Biochemist: An arginine on one of the target's helices sits where the antibody's heavy and light chains meet. The target is a cation transporter from Gammaproteobacteria, possibly just one domain of it, and the binder is an Fv.

The target sequence is: MNKEPSSPCACSGGNGQQTACASEQASTETTVFHVSNMDCRNEEALVRRTLEGMPGVERLLFDLPQRLLTISHREVSADALEQALNSVGMKAQAFRD

The starting Fv is: VH: QVQLVQSGAEVKKPGASVKLSCKASGYDFLWYYINWVRQAPGQGLEWIGRIIPLYGTTSYAQKFQGRATLTADESTSTAYMELSSLRSEDTAVYFCARESYIYDALVLAYWGQGTLVTVSS VL: DIQMTQSPSSLSASVGDRVTITCRASQSISSFLNWYQQKPGKAPKLLIYAASSLQSGVPSRFSGSGSGTDFTLTISSLQPEDFATYYCQQDYSDPFTFGQGTKVEIK

Computed backbone of the complex, before any changes:
């Protein structure tokens, strides 16, 4: 059904110990990067391989004409993602709003 | 299961516009491109453009730039393609298709049933 | 736009024949080339991705080769269900253009 772990504590356990279900889950964030040298599917493939291996990266969306990369992530910061992209030679800059 | 259900056949006169719909289900609509591809009778497949619903950003083949407009409506999970200044050579079956990755390859794995647009005087 | 040119436009072949279809890109597309099969009245069906990788469920008589600008789809022994039109499409960069198609007819 869903990937949201209603976690063993997420009130599907059917007990009064729903405190564990109410435990704080890290929020999913969405960050947009401009990646100025991401021109074609070669760079997209490099970026995908780099990021899909990082814990906390949930979804990737590429807009090559605009050189944009959107990342759905949690428990990993936009700065860490930017650093990972730069480390493989991509010139990435997060939009900060 | 991913499904794309397209609107019904249209008959138009030259100079008119047509707006076709493609209702998506079975996946997270915002995060996948919808491509539009047409096929004139007895002819090959012709890529028109694609849209990413998350941003509403579009890409078009040069031939259709300025005549085709792709939009998406998150609330109904529906993508639209509008083609203006219709001519008889625009008579075709119009398909929508959703992109998928297979490893690094980007393929059109899921197709709508197609919508016939007939442009005649 | 990257132009994709298929050859031949059509061919007639008998069951059991080896069929070869070529596709040329107007610029290098590395191996970002897919092949689709289409039968009348149906949507296209993926056969080959990444120039040479066989899609799940596709018979092994289909194979693809090439990189850069020149690509080939081969059917090693044509079967009755293989009479269809075949399209290459590049997924290297927007816009993701198709070849004009190759119709394979029974003869």
């Amino acid at each position: 059904m869903n990937k949201e772990p209603s976690s063993p504590c997420a009130c599907s356990g059917g007990n009064g110990q729903q405190t564990a279900c109410a435990s704080e889950q890290a929020s999913t964030e969405t960050t947009v990067f401009h990646v100025s040298n991401m021109d074609c599917r070669n760079e997209e493939a490099l970026v995908r391989r780099t990021l899909e291996g990082m814990p906390g990266v949930e979804r990737l969306l590429f807009d090559l004409p605009q050189r944009l990369l959107t990342i759905s992530h949690r428990e990993v910061s936009a700065d860490a993602l930017e650093q990972a992209l730069n480390s493989v030679g991509m010139k990435a800059q997060a939009f900060r709003d | 299961q991913v499904q794309l259900v397209q609107s019904g056949a249209e008959v138009k006169k030259p100079g008119a516009s047509v707006k076709l719909s493609c209702k998506a289900s079975g996946y997270d609509f915002l995060w996948y491109y919808i491509n539009w591809v047409r096929q004139a009778p007895g002819q090959g497949l012709e890529w028109i453009g694609r849209i990413i619903p998350l941003y509403g950003t579009t890409s078009y083949a040069q031939k259709f730039q300025g005549r085709a407009t792709l939009t998406a409506d998150e609330s109904t999970s529906t993508a639209y393609m509008e083609l203006s200044s219709l001519r008889s050579e625009d008579t075709a079956v119009y398909f929508c298709a959703r992109e998928s990755y297979i490893y690094d390859a980007l393929v059109l794995a899921y197709w709508g049933q197609g919508t016939l647009v007939t442009v005649s005087s | 736009d990257i132009q994709m040119t298929q050859s031949p436009s059509s061919l007639s072949a008998s069951v059991g024949d080896r069929v070869t279809i070529t596709c040329r890109a107007s610029q290098s597309i590395s191996s970002f080339l897919n092949w689709y099969q289409q039968k009348p009245g149906k949507a296209p069906k993926l056969l080959i991705y990444a120039a040479s990788s066989l899609q799940s469920g596709v018979p092994s008589r289909f194979s693809g080769s090439g990189s850069g600008t020149d690509f080939t789809l081969t059917i090693s022994s044509l079967q009755p269900e293989d009479f269809a039109t075949y399209y290459c499409q590049q997924d290297y960069s927007d816009p993701f253009t198709f070849g004009q198609g190759t119709k394979v007819e029974i003869k």

Structural biologist: That is the target's Arg41, which starts out in a salt bridge with LC Asp91. HC and LC mark the binder's heavy and light chains, each numbered sequentially, and residues without a prefix belong to the target. Every structure and binding outcome here is a prediction, with no measured affinity behind it.

Biochemist: Take HC Ile52Val first. In CDR-H2, the isoleucine rests against Leu61 on a target strand.

Structural biologist: The swap is predicted to weaken binding sharply, and the mutant has no reliable placement on the target. Valine is only one carbon smaller, so the fit against Leu61 may be exacting. The starting design remains the parent sequence.

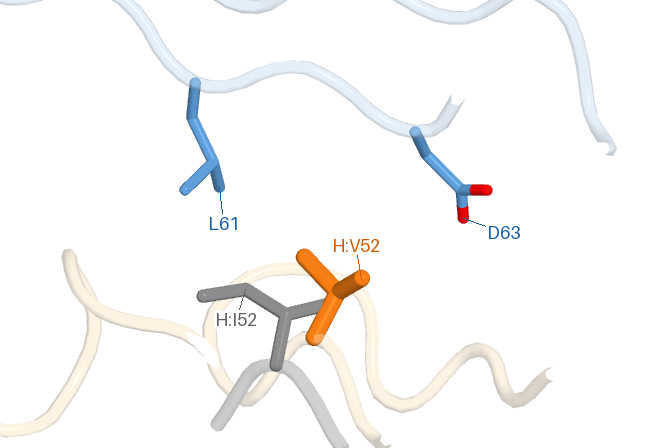
HC Ile52Val is shown beside Leu61 and Asp63, with the old side chain in gray, the new one in orange and target residues in blue. The close-ups each come from a single predicted structure, whose polar contacts are dashed; the text goes by what most predictions agree on, which may be fewer bonds.

Biochemist: What about HC Tyr55Leu with HC Tyr101Val? The first tyrosine contacts Leu61 and Thr70, hydrogen-bonding to the latter. The second, in CDR-H3, lies against Glu44 and Arg48 and hydrogen-bonds to both.

Structural biologist: The pair is predicted to strengthen binding, and both swaps enter the parent sequence. HC Leu55 meets Leu61 and HC Val101 meets Arg48, without the old hydrogen bonds. Smaller nonpolar side chains may let the loops settle more comfortably, though neither swap can be credited alone.

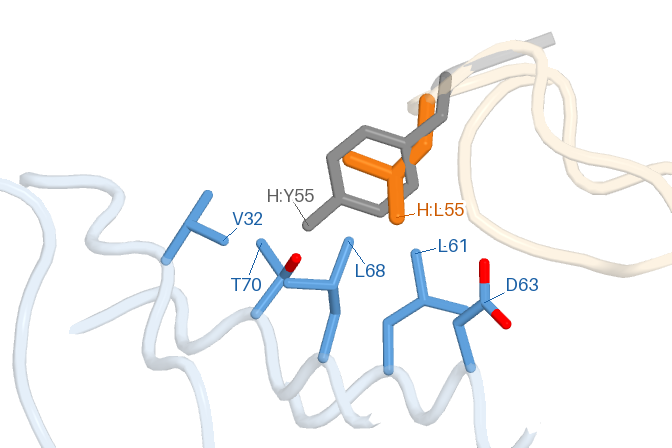
HC Tyr55Leu is shown with Val32, Leu61, Asp63, Leu68 and Thr70.

Biochemist: Next come HC Ala109Glu and LC Ser30Tyr. The alanine has no lasting contact with the target, and the serine, in CDR-L1, only grazes Asn42.

Structural biologist: Together they are predicted to strengthen binding, so both are carried forward. HC Glu109 stays clear of the target, and LC Tyr30 still just brushes Asn42. Nearby, LC Tyr92 trades a backbone hydrogen bond with Arg41 for packing against it. These contacts don't readily explain the gain.

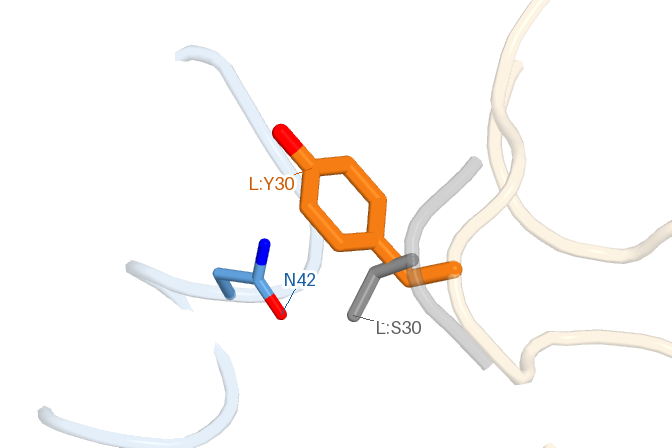
LC Ser30Tyr is shown next to Asn42.

Biochemist: And HC Trp31Phe? This CDR-H1 tryptophan spreads across Thr30, Arg59, Leu61, Thr70 and Ser72.

Structural biologist: It is predicted to weaken binding greatly. Phenylalanine reaches only Arg59, and the antibody shifts. HC Asp28 stops packing against Arg59, and HC Asp104 loses its salt bridge to Arg49. The broad indole probably spans the strands in a way a single ring cannot.

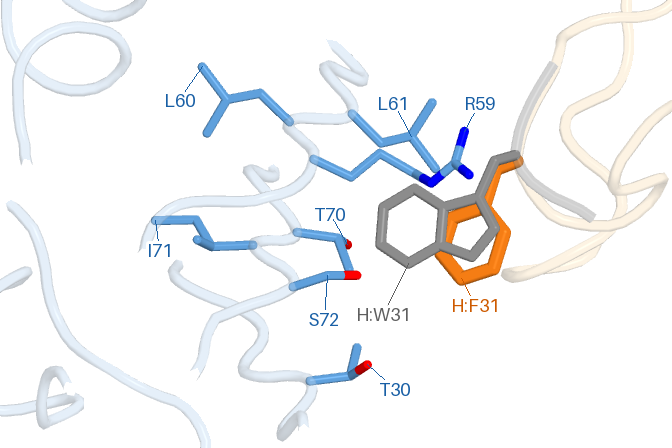
HC Trp31Phe is shown with Thr30, Arg59, Leu60, Leu61, Thr70, Ile71 and Ser72.

Biochemist: How does LC Phe32Tyr fare? The phenylalanine, in CDR-L1, leans on Arg41.

Structural biologist: This one is predicted to strengthen binding and joins the parent sequence. The ring stays against Arg41, and the residue now hydrogen-bonds to the Arg41 backbone and to Asn42. The likely benefit is a hydroxyl that finds polar partners at no cost in packing.

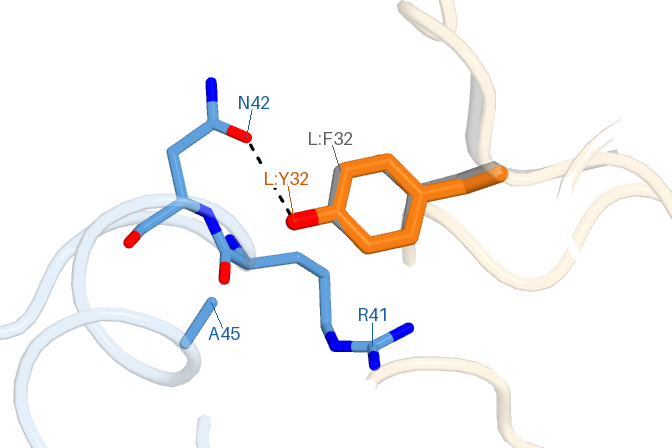
LC Phe32Tyr is shown with Arg41, Asn42 and Ala45.

Biochemist: Consider HC Tyr33Arg with HC Leu54Lys. The tyrosine contacts Leu61 and hydrogen-bonds to the Phe62 backbone, while the leucine covers Leu61 and Thr70.

Structural biologist: That mutant is predicted to weaken binding severely. HC Arg33 keeps the backbone bond but leaves Leu61, and HC Lys54 touches only Leu61. The antibody moves, and HC Asp104 loses Ala45, Arg48 and Arg49. Positive charges plausibly suit neither the nonpolar patch nor the arginines around it, though either swap could dominate.

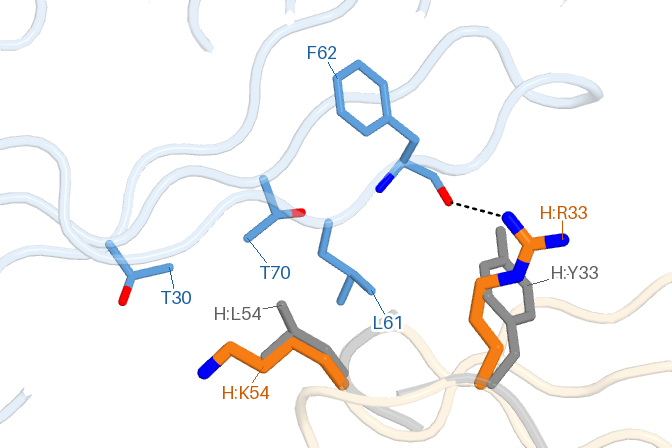
HC Tyr33Arg and HC Leu54Lys are shown with Thr30, Leu61, Phe62 and Thr70, the old binder laid onto the new pose.

Biochemist: Now HC Trp31Asp with LC Tyr32Gln. The tryptophan lies across the strands, and the tyrosine holds Arg41 and Asn42.

Structural biologist: The combination is predicted to weaken binding drastically, and no dependable complex emerges. Each end of the site loses an aromatic contact, so the damage can't be apportioned.

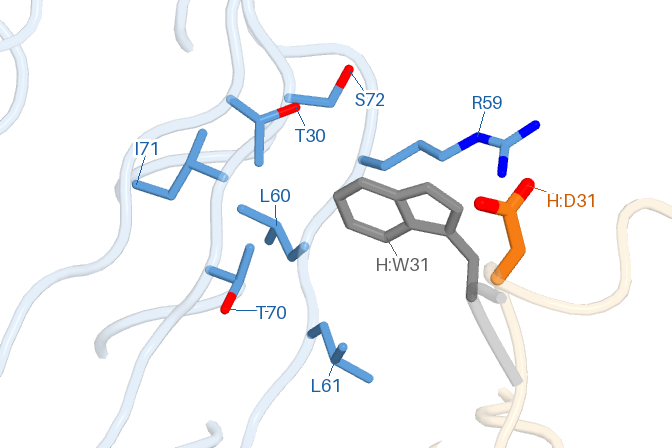
HC Trp31Asp is shown with Thr30, Arg59, Leu60, Leu61, Thr70, Ile71 and Ser72, the mutant laid onto the earlier design's pose.

Biochemist: What does LC Tyr32Asn do alone, in place of that ring and its hydrogen bonds to Arg41 and Asn42?

Structural biologist: It is predicted to weaken binding by a wide margin. Asparagine scarcely reaches Arg41, the hydrogen bonds vanish, and HC Asp104 loses its bridge to Arg49. Polarity seems insufficient without the ring's length and flat surface.

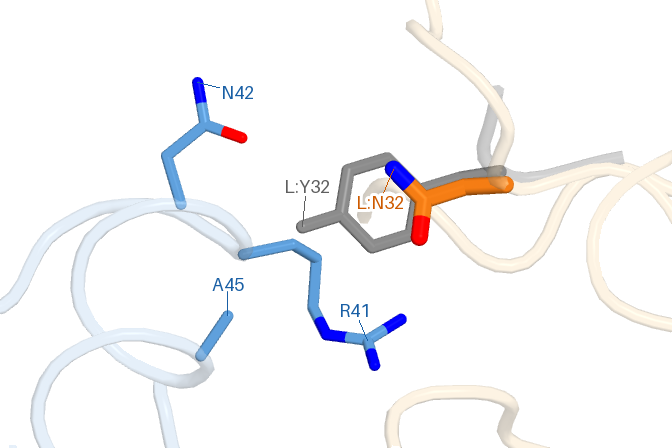
LC Tyr32Asn is shown with Arg41, Asn42 and Ala45.

Biochemist: In CDR-L3, LC Asp94 sits against Pro65. What happens with LC Asp94Lys?

Structural biologist: The charge reversal is predicted to weaken binding considerably. Lysine still touches Pro65, so the contacts offer no explanation. A positive charge may be unwelcome facing such an arginine-rich site.

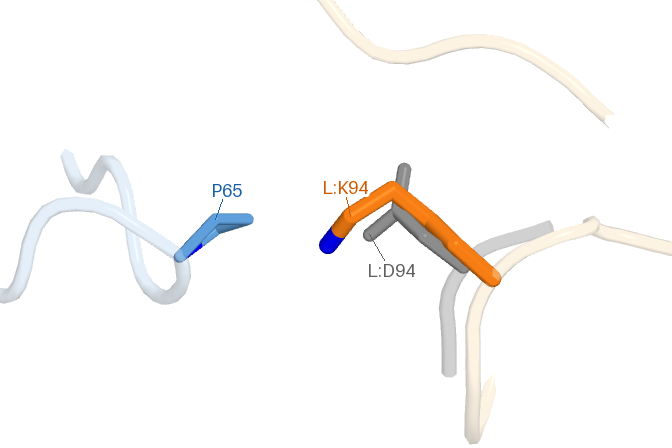
LC Asp94Lys is shown beside Pro65, the old binder laid onto the new pose.

Biochemist: Suppose HC Ile52Val is paired with LC Tyr32Thr, changing the isoleucine on Leu61 and the tyrosine on Arg41 and Asn42.

Structural biologist: This is predicted to weaken binding heavily, leaving the antibody's position uncertain. The valine already does that alone in the starting design, so we learn little about threonine.

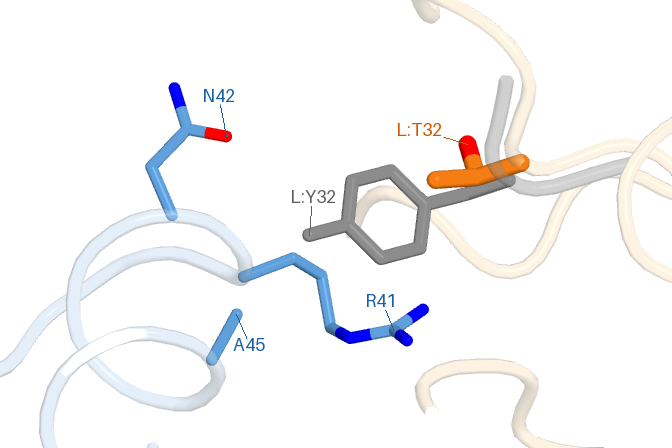
LC Tyr32Thr is shown with Arg41, Asn42 and Ala45.

Biochemist: And LC Tyr30Ser with LC Tyr32Asn? The first tyrosine skims Asn42, and the second bonds to Asn42 and Arg41.

Structural biologist: They are predicted to weaken binding markedly. The serine makes no consistent contact, and the asparagine only brushes Arg41. LC Tyr92 comes off Arg41, and HC Asp104 loses Arg49. The asparagine is costly by itself, which leaves the serine's share unclear.

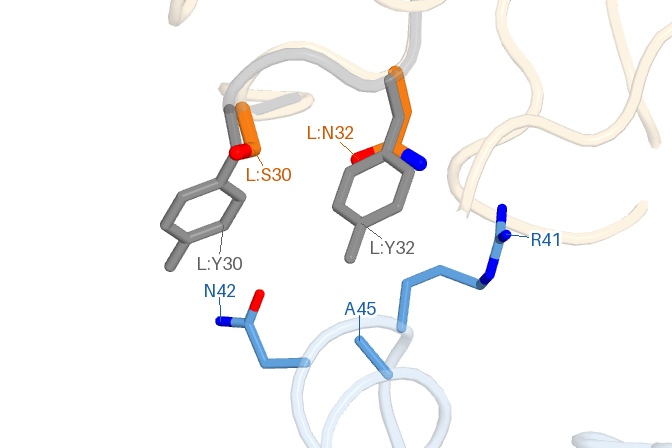
LC Tyr32Asn and LC Tyr30Ser are shown with Arg41, Asn42 and Ala45.

Biochemist: Then there is HC Leu55Asn with HC Asp104Gly. In this parent sequence the leucine lightly touches Leu68 and Thr70. The CDR-H3 aspartate contacts Ala45, forms salt bridges with Arg48 and Arg49, and hydrogen-bonds to Arg41 through its backbone.

Structural biologist: The mutant is predicted to weaken binding substantially. Glycine keeps only the backbone bond, and the asparagine has no stable partner. HC Val101 gains contact with Arg48, but HC Thr57 loses its hydrogen bond to Asp63, and LC Asp94 leaves Pro65. The missing salt bridges are a likely cause, though the swaps aren't separated.

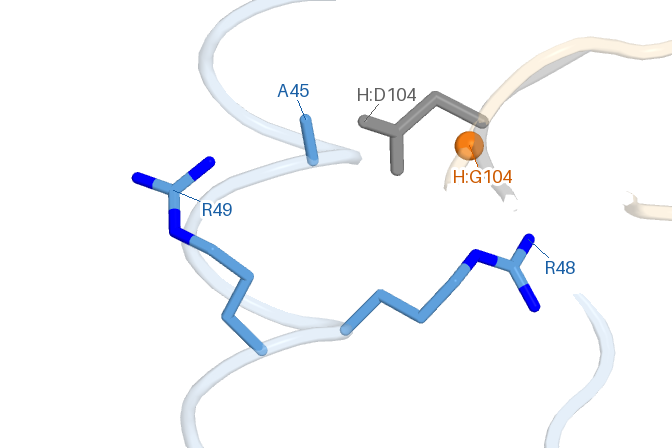
HC Asp104Gly is shown with Ala45, Arg48 and Arg49.

Biochemist: What of HC Leu55Ile with LC Tyr30Gln? The leucine grazes Leu68 and Thr70, and the tyrosine grazes Asn42.

Structural biologist: These are predicted to weaken binding greatly. Both replacements keep those faint contacts, with isoleucine also brushing Val32, but LC Tyr32 loses its hydrogen bond to Asn42. Perhaps LC Tyr30 helps position that neighbor, although the isoleucine could also be responsible.

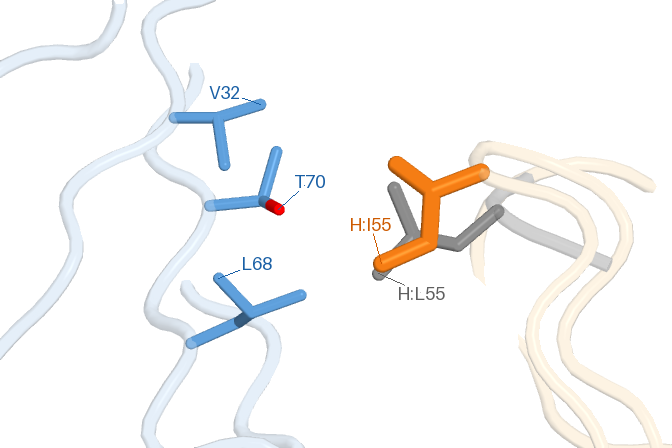
HC Leu55Ile is shown with Val32, Leu68 and Thr70.

Biochemist: HC Asp28, in CDR-H1, lies against Arg59 and forms a salt bridge with it. How about HC Asp28Asn?

Structural biologist: That swap is predicted to weaken binding sharply. Asparagine hardly meets Arg59. Farther away, HC Asp104 loses both Arg48 and Arg49, and LC Asp94 loses Pro65. Since the shape is nearly unchanged, the charge probably matters, perhaps by steadying the whole antibody.

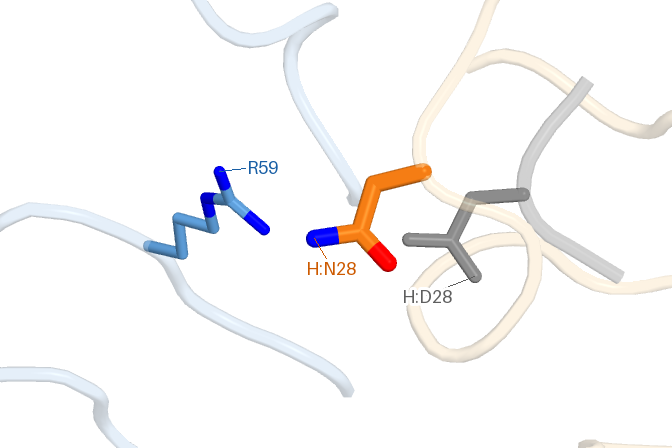
HC Asp28Asn is shown next to Arg59.

Biochemist: Back at the aspartate against Pro65, what does LC Asp94Phe do?

Structural biologist: It is predicted to leave binding about the same, so the parent sequence keeps aspartate. Phenylalanine also rests on Pro65. The negative charge therefore looks dispensable, which suggests that lysine's problem is its positive charge.

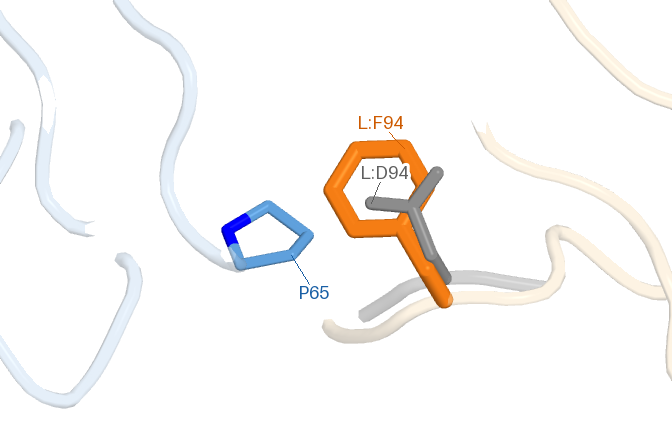
LC Asp94Phe is shown beside Pro65.

Biochemist: And HC Leu55His with HC Asp104Gln? The leucine sits loosely by Leu68 and Thr70, while the aspartate engages Arg41, Ala45, Arg48 and Arg49.

Structural biologist: The pair is predicted to weaken binding severely. Histidine hydrogen-bonds to Asp63 and Thr70 and contacts Leu68, while HC Ile52 gains Asp63 and HC Val101 gains Arg48. Glutamine keeps Arg41 and Ala45 but forms no salt bridges, and LC Asp94 leaves Pro65. The new contacts apparently cannot repay the lost charge, though histidine may carry its own cost.

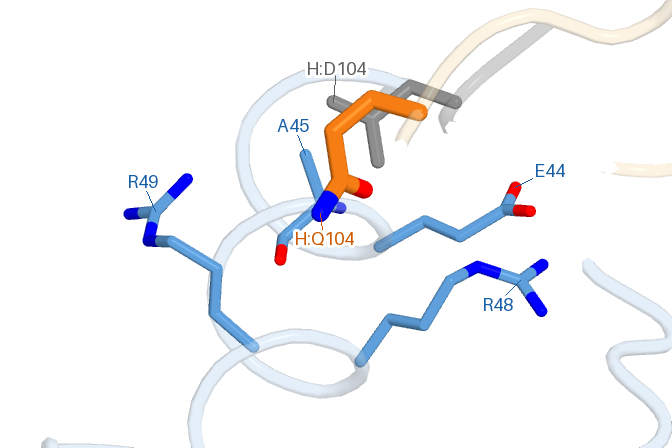
HC Asp104Gln is shown with Glu44, Ala45, Arg48 and Arg49.

Biochemist: Which design comes out best overall?

Structural biologist: The one carrying HC Tyr55Leu, HC Tyr101Val, HC Ala109Glu, LC Ser30Tyr and LC Phe32Tyr. Together they are predicted to strengthen binding greatly over the start, with a confidently modelled interface.

Its sequence is: VH: QVQLVQSGAEVKKPGASVKLSCKASGYDFLWYYINWVRQAPGQGLEWIGRIIPLLGTTSYAQKFQGRATLTADESTSTAYMELSSLRSEDTAVYFCARESVIYDALVLEYWGQGTLVTVSS VL: DIQMTQSPSSLSASVGDRVTITCRASQSIYSYLNWYQQKPGKAPKLLIYAASSLQSGVPSRFSGSGSGTDFTLTISSLQPEDFATYYCQQDYSDPFTFGQGTKVEIK

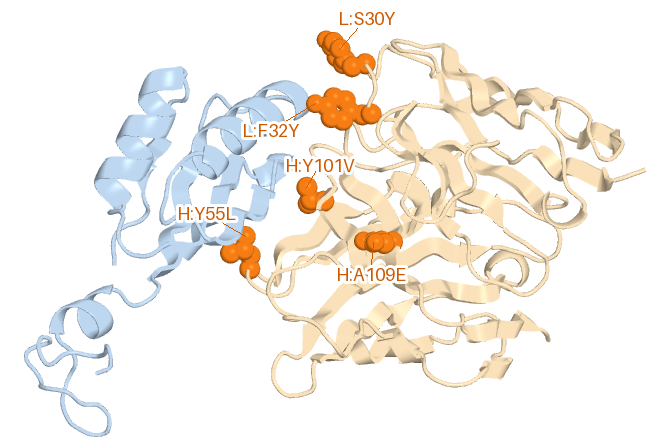
The whole final complex is shown with the target in pale blue, the binder in pale orange and side chains that differ from the start as orange spheres.

Biochemist: So what does this target want from a binder?

Structural biologist: On the strands, the predictions favor broad, closely fitted packing around Leu61, from HC Trp31, HC Tyr33, HC Ile52 and HC Leu54, with HC Thr57 bonding to Asp63. At Arg41 they favor LC Tyr32, whose ring packs while its hydroxyl can hydrogen-bond, alongside LC Asp91, LC Tyr92 and HC Leu106. They also favor acids facing the other arginines: HC Asp28 for Arg59 and, judging only from paired swaps, HC Asp104 for Arg48 and Arg49.

LC position 94 accepts aspartate or phenylalanine. The predictions argue against lysine there, against positive charges introduced together beside Leu61, against neutralizing HC Asp28 or HC Asp104, and against shrinking HC Trp31, HC Ile52 or LC Tyr32.